Biochemist: A phenylalanine sits on a strand of this target, a PadR-family transcriptional regulator from Bacillota, and a minibinder is set against it. These are the sequences.

Target: MKSQMLKGVIEGVILKIIKDKETYGYEIVETLRLNGFYNMTESTVYPILQRLSKKGLIFSSKEKSKVGPKRKYYYITAKGEEYLLGFIEDFLELEENVRNILGVKNDNESR

Starting binder: GEEDEEERRAKRRPLVRAAGEVYQKLEESGGSMSPAEVLEEVQEIAAAAGVDPNDLMEMAEENHGEFAEYFEAANQ

Structural biologist: That is the target's Phe59, which faces the binder's first and third helices. Every structure and outcome here is computed, not measured.

Biochemist: The first round is Arg13→Lys, in the binder's first helix. The arginine forms a salt bridge with target Glu22.

Structural biologist: The modelled interface deteriorates, and no reliable pose emerges. The charge is conserved, so arginine's reach or forked tip may matter. The starting sequence remains the working design.

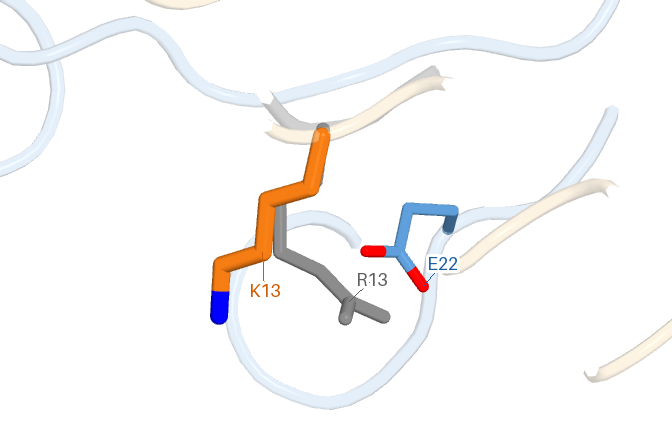
Arg13→Lys near target Glu22, with the old side chain gray, the new one orange and target residues blue. These views use one predicted model apiece and draw its polar contacts as dashes; the text follows the consensus of the predictions, so the two can differ.

Biochemist: What about Arg12→Asn + Tyr23→Phe + Ala60→Leu? Arg12 touches target Ser61, Glu63 and Tyr75. Tyr23 lies on target Gly56 and Phe59 and hydrogen-bonds to the Lys54 backbone. Ala60, in the third helix, has no lasting contact.

Structural biologist: This is a far better predicted binder and becomes the working design. Asn12 hydrogen-bonds to target Tyr75, while Phe23 and Leu60 both rest against target Phe59. Binder His64 gains a hydrogen bond to the target's Ser53 backbone, though binder Arg17 loses its salt bridge to Glu81. A greasier enclosure for Phe59 plausibly helps, but no single change can take the credit.

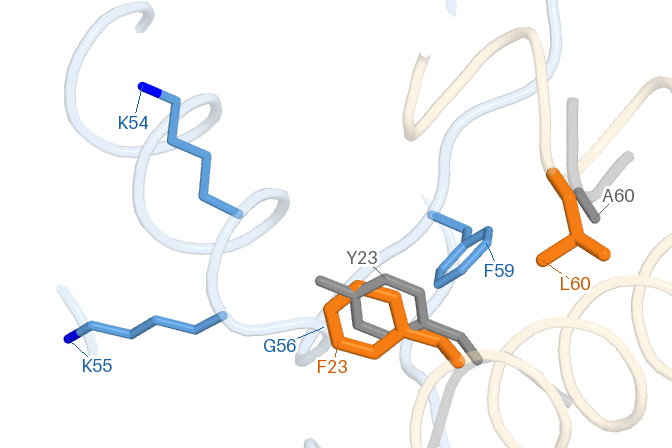
Tyr23→Phe and Ala60→Leu with target Lys54, Lys55, Gly56 and Phe59.

Biochemist: And Val16→Ala? The valine touches target Phe59, Tyr75 and Thr77.

Structural biologist: The modelled interface improves, so Ala16 is carried forward. It touches only Tyr75, but binder Asn12 now hydrogen-bonds to target Ser61, and Arg17 regains its salt bridge. The smaller side chain may let the helix settle more comfortably.

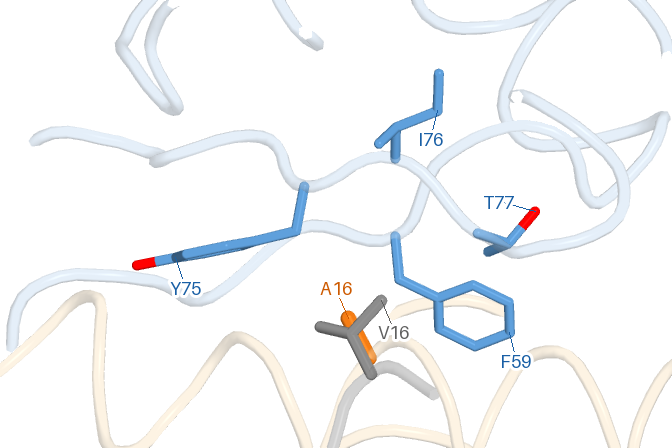
Val16→Ala with target Phe59, Tyr75, Ile76 and Thr77.

Biochemist: Arg8→Thr + Glu27→Lys replaces residues that form salt bridges with target Glu63 and Lys79, respectively. What happens?

Structural biologist: The pair is predicted to boost binding and joins the working design. Thr8 lies against Glu63, and Lys27 has no steady partner. Binder Asn12 gains a hydrogen bond to Glu63, while binder Arg9 trades target Glu22 for Tyr73 and leaves the like-charged Lys21. That rearrangement may outweigh the lost bridges.

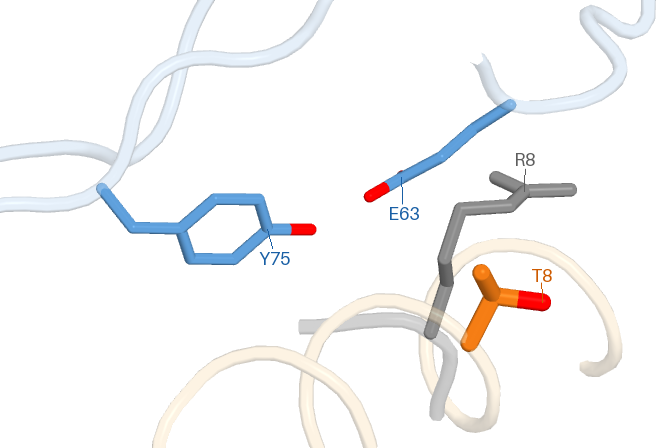
Arg8→Thr with target Glu63 and Tyr75.

Biochemist: Then Thr8→Lys + Leu60→Ile, where the threonine meets target Glu63 and the leucine target Phe59?

Structural biologist: They are predicted to be strongly deleterious and are dropped. Lys8 keeps Glu63 and hydrogen-bonds to the target's Lys64 backbone, but Ile60 only grazes Phe59. Isoleucine branches close to the backbone and may fit less well, though the changes are not separated.

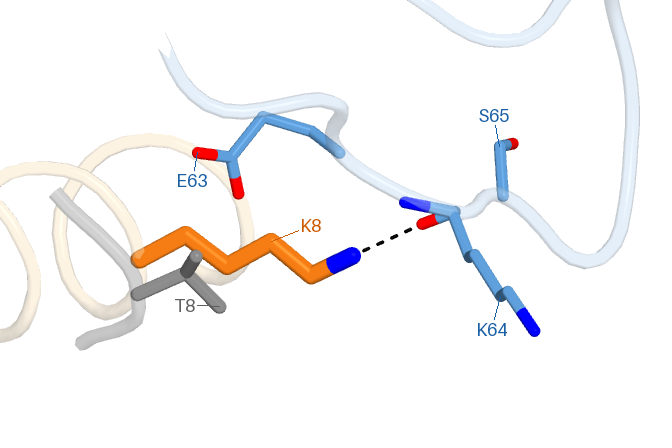
Thr8→Lys with target Glu63, Lys64 and Ser65.

Biochemist: How does Glu2→Pro + Asp55→Glu fare? Neither original residue holds a contact with the target.

Structural biologist: It is predicted to be neutral, and the working design stays. The replacements make no lasting contact either, which probably explains it.

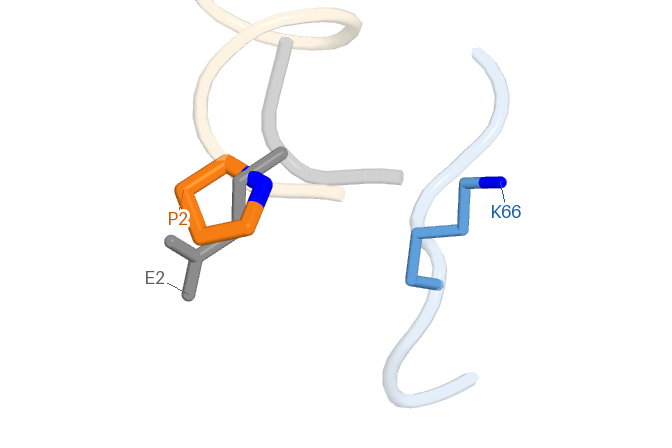
Glu2→Pro with target Lys66.

Biochemist: Consider Arg13→Gln + Phe23→His + Met59→Ser. Arg13 pairs with target Glu22, while the binder's Phe23 and Met59 both press on target Phe59.

Structural biologist: The modelled interface deteriorates sharply, with no dependable pose, so these are discarded. Losing the charge, making the surroundings of Phe59 more polar, or both could be responsible.

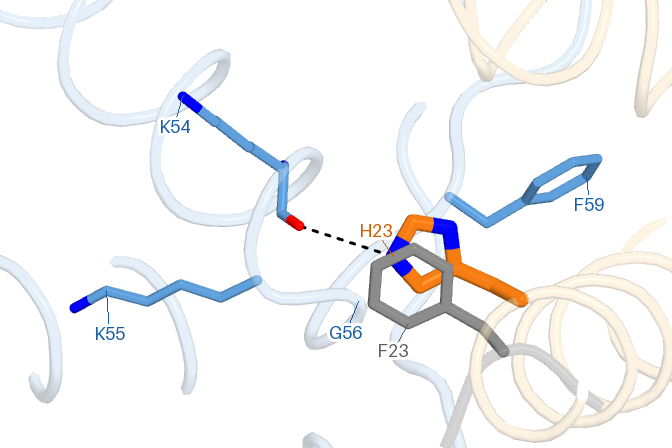
Phe23→His with target Lys54, Lys55, Gly56 and Phe59.

Biochemist: What of Ala19→Val alone? That first-helix alanine sits against target Phe59.

Structural biologist: It is a far poorer predicted binder, and its placement is uncertain. There seems to be room for little more than a methyl group, so alanine stays.

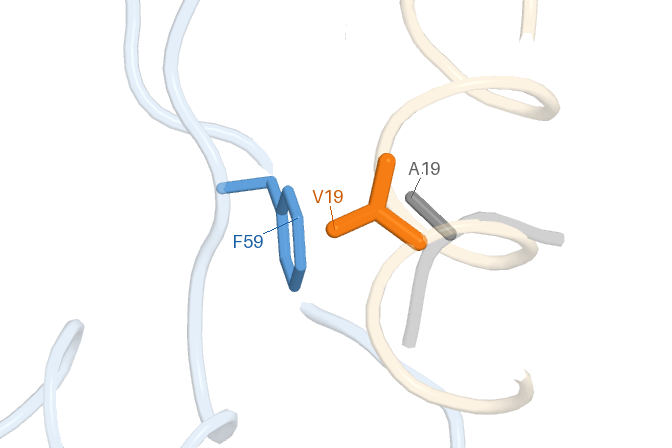
Ala19→Val beside target Phe59, with the variant laid onto the earlier design's pose.

Biochemist: And Arg9→Leu + Arg17→Ile? Arg9 lies on target Tyr73 and Tyr75, and Arg17 pairs with target Glu81.

Structural biologist: This is predicted to diminish binding greatly and is not kept. Leu9 still meets both tyrosines, but Ile17 merely brushes target Ile76, and binder Asn12 loses its hydrogen bond to Glu63. The missing polar links may be the cost.

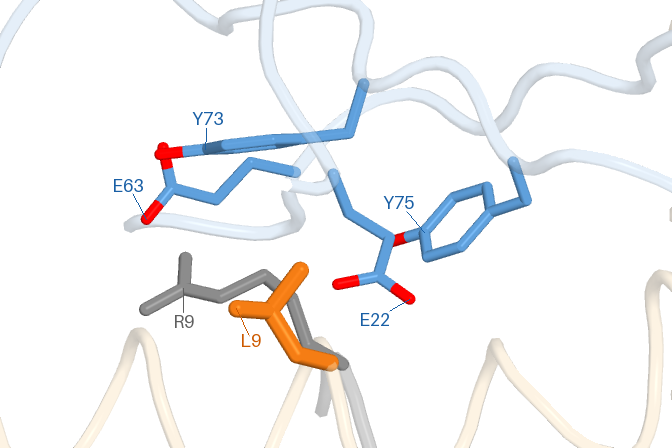
Arg9→Leu with target Glu22, Glu63, Tyr73 and Tyr75.

Biochemist: In the third helix comes Met59→Ile + Glu62→Lys. The methionine contacts target Phe59, and the glutamate skims target Ser60, Ser61 and Lys62.

Structural biologist: The pair is predicted to be highly deleterious, gives no trustworthy pose and is set aside. Isoleucine may lack methionine's flexible reach, and the new lysine could repel the target's Lys62.

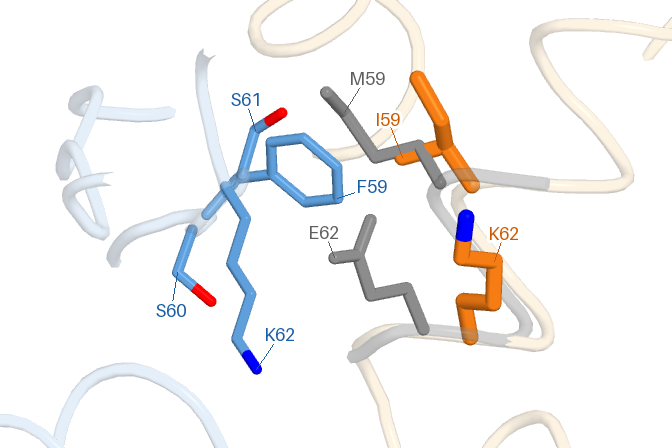
Met59→Ile and Glu62→Lys with target Phe59, Ser60, Ser61 and Lys62.

Biochemist: What about Phe23→Gln + Glu62→Phe? Phe23 covers target Gly56 and Phe59, and Glu62 has those same light contacts.

Structural biologist: The modelled interface deteriorates badly, so both are dropped. Phe62 spreads over target Ser60, Ser61, Lys62 and Lys72, but Gln23 keeps only Phe59, and binder Lys27 comes near the like-charged target Lys79. The added contact apparently cannot offset losing the ring at 23 or the acid at 62.

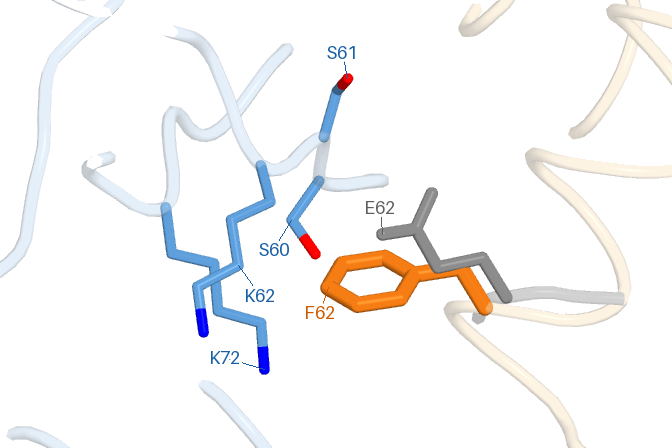
Glu62→Phe with target Ser60, Ser61, Lys62 and Lys72.

Biochemist: And Ala19→Met + Glu62→Lys, altering the alanine on target Phe59 and the glutamate near target Lys62?

Structural biologist: This makes a much poorer predicted binder, without a credible pose, and the working design stands. Crowding at 19 would fit the valine result, though the charge reversal may contribute.

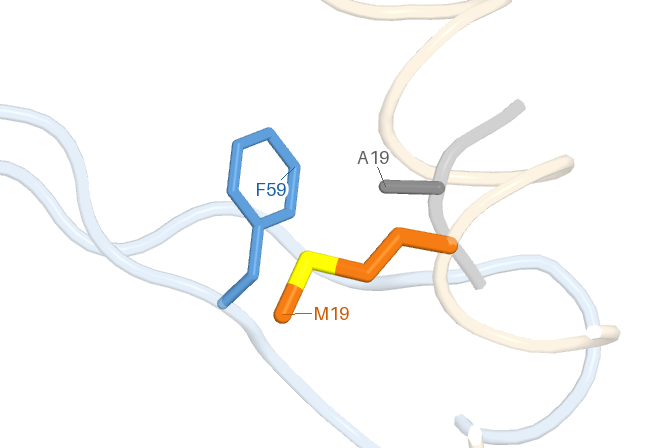
Ala19→Met beside target Phe59.

Biochemist: Take Leu60→Val + Asn63→Phe + His64→Tyr. All the original residues touch target Phe59. Asn63 also hydrogen-bonds to target Ser60, and His64, in a loop, to the target's Ser53 backbone.

Structural biologist: They are predicted to diminish binding severely and are not adopted. No pose can be trusted, but valine is shorter than leucine, and the larger rings probably cannot preserve those hydrogen bonds.

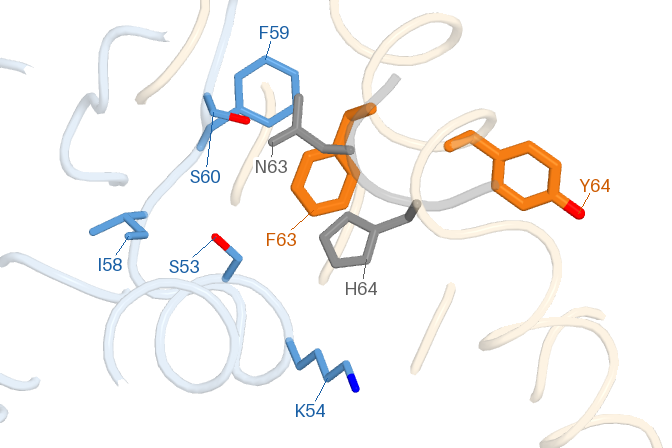
Asn63→Phe and His64→Tyr with target Ser53, Lys54, Ile58, Phe59 and Ser60.

Biochemist: How about Arg9→Val + Glu62→Tyr + Asn63→His? Arg9 rests on the target's tyrosines, Glu62 skims its strand, and Asn63 bonds to its Ser60.

Structural biologist: The modelled interface deteriorates steeply, again with no settled pose, so none is retained. Histidine may not reproduce asparagine's bonding geometry, but any of the changes could be responsible.

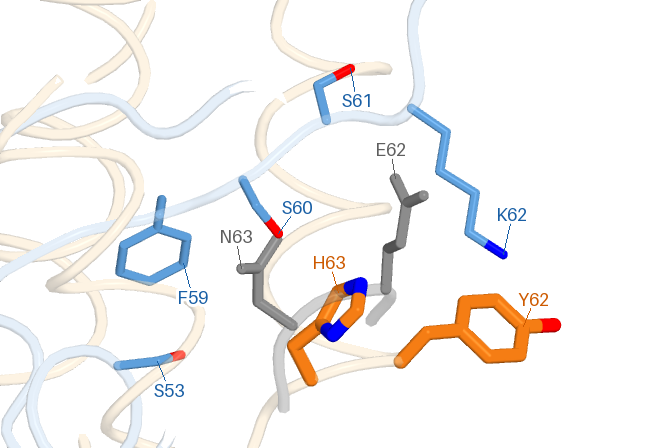
Glu62→Tyr and Asn63→His with target Ser53, Phe59, Ser60, Ser61 and Lys62, with the variant laid onto the earlier design's pose.

Biochemist: Then Arg9→Tyr + Gln24→Thr? Arg9 contacts target Tyr73 and Tyr75, and Gln24 leans on target Lys79.

Structural biologist: This is a far poorer predicted binder and is discarded. Tyr9 meets target Glu22 and Tyr75, while Thr24 hardly reaches Lys79. Binder Arg13 loses its salt bridge and Asn12 its bond to target Ser61, suggesting that the ring disturbs its neighbors.

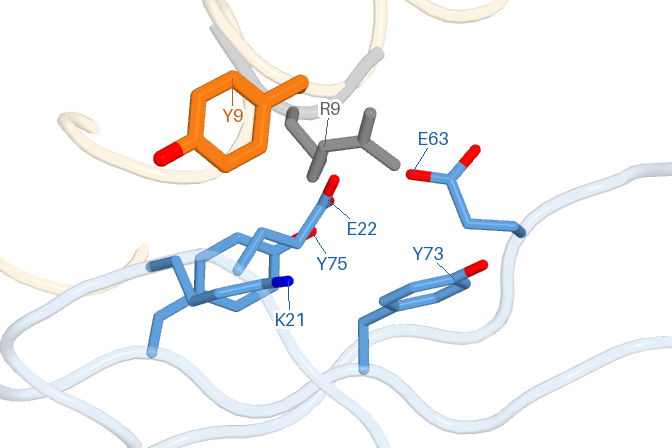
Arg9→Tyr with target Lys21, Glu22, Glu63, Tyr73 and Tyr75.

Biochemist: What does Gln24→Asp do alone, at that contact with target Lys79?

Structural biologist: It is predicted to be neutral, so glutamine stays. Asp24 touches Lys79 but forms no salt bridge, which may be why the charge adds nothing evident.

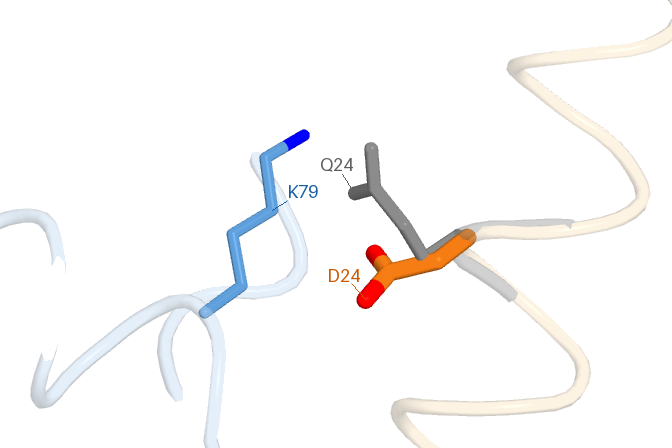
Gln24→Asp beside target Lys79.

Biochemist: And Ala16→Arg + Ala19→Trp? These alanines face target Tyr75 and Phe59, respectively.

Structural biologist: The pair is predicted to be strongly deleterious, with no convincing pose, and is dropped. Such bulk probably holds the helix off the target, consistent with alanine outperforming valine at both positions.

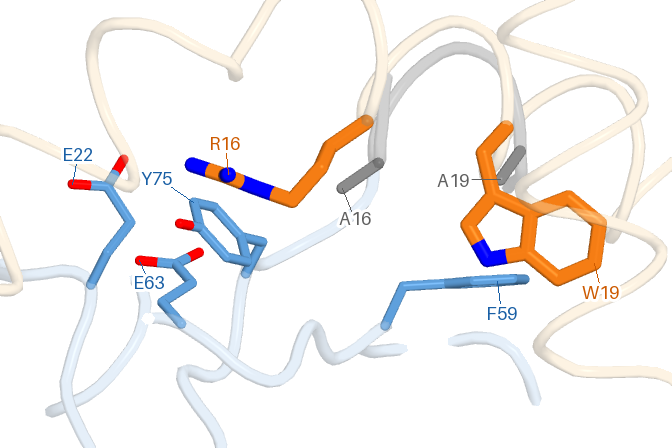
Ala16→Arg and Ala19→Trp with target Glu22, Phe59, Glu63 and Tyr75, with the variant laid onto the earlier design's pose.

Biochemist: Which design comes out best?

Structural biologist: The one from round four, carrying Arg8→Thr + Arg12→Asn + Val16→Ala + Tyr23→Phe + Glu27→Lys + Ala60→Leu. It is a far better predicted binder than the start, and its interface is modelled with confidence.

Final binder: GEEDEEETRAKNRPLARAAGEVFQKLKESGGSMSPAEVLEEVQEIAAAAGVDPNDLMEMLEENHGEFAEYFEAANQ

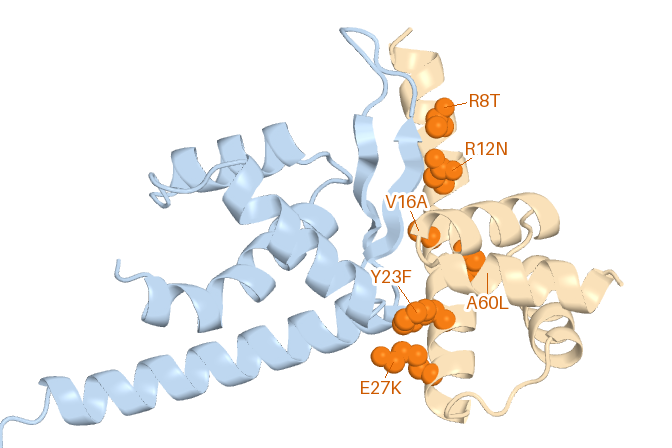
The final complex, with the target pale blue, the binder pale orange and side chains that differ from the start as orange spheres.

Biochemist: So what does this target want from a binder?

Structural biologist: The predictions favor enclosing target Phe59 with the binder's nonpolar Phe23, Met59 and Leu60, and keeping alanine at 16 and 19, where the first helix meets target Tyr75 and Phe59. Around that core, they favor binder Asn12, Asn63 and His64 for hydrogen bonds, Arg9 along the target's tyrosines, and Arg13 and Arg17 opposite target Glu22 and Glu81.

They disfavor bulk at binder positions 16 and 19, and lysine at 13. On the weaker evidence of combined changes, they also disfavor polar replacements at 23 or 59, beta-branched residues at 59 or 60, and replacing Arg9, Glu62 or Asn63.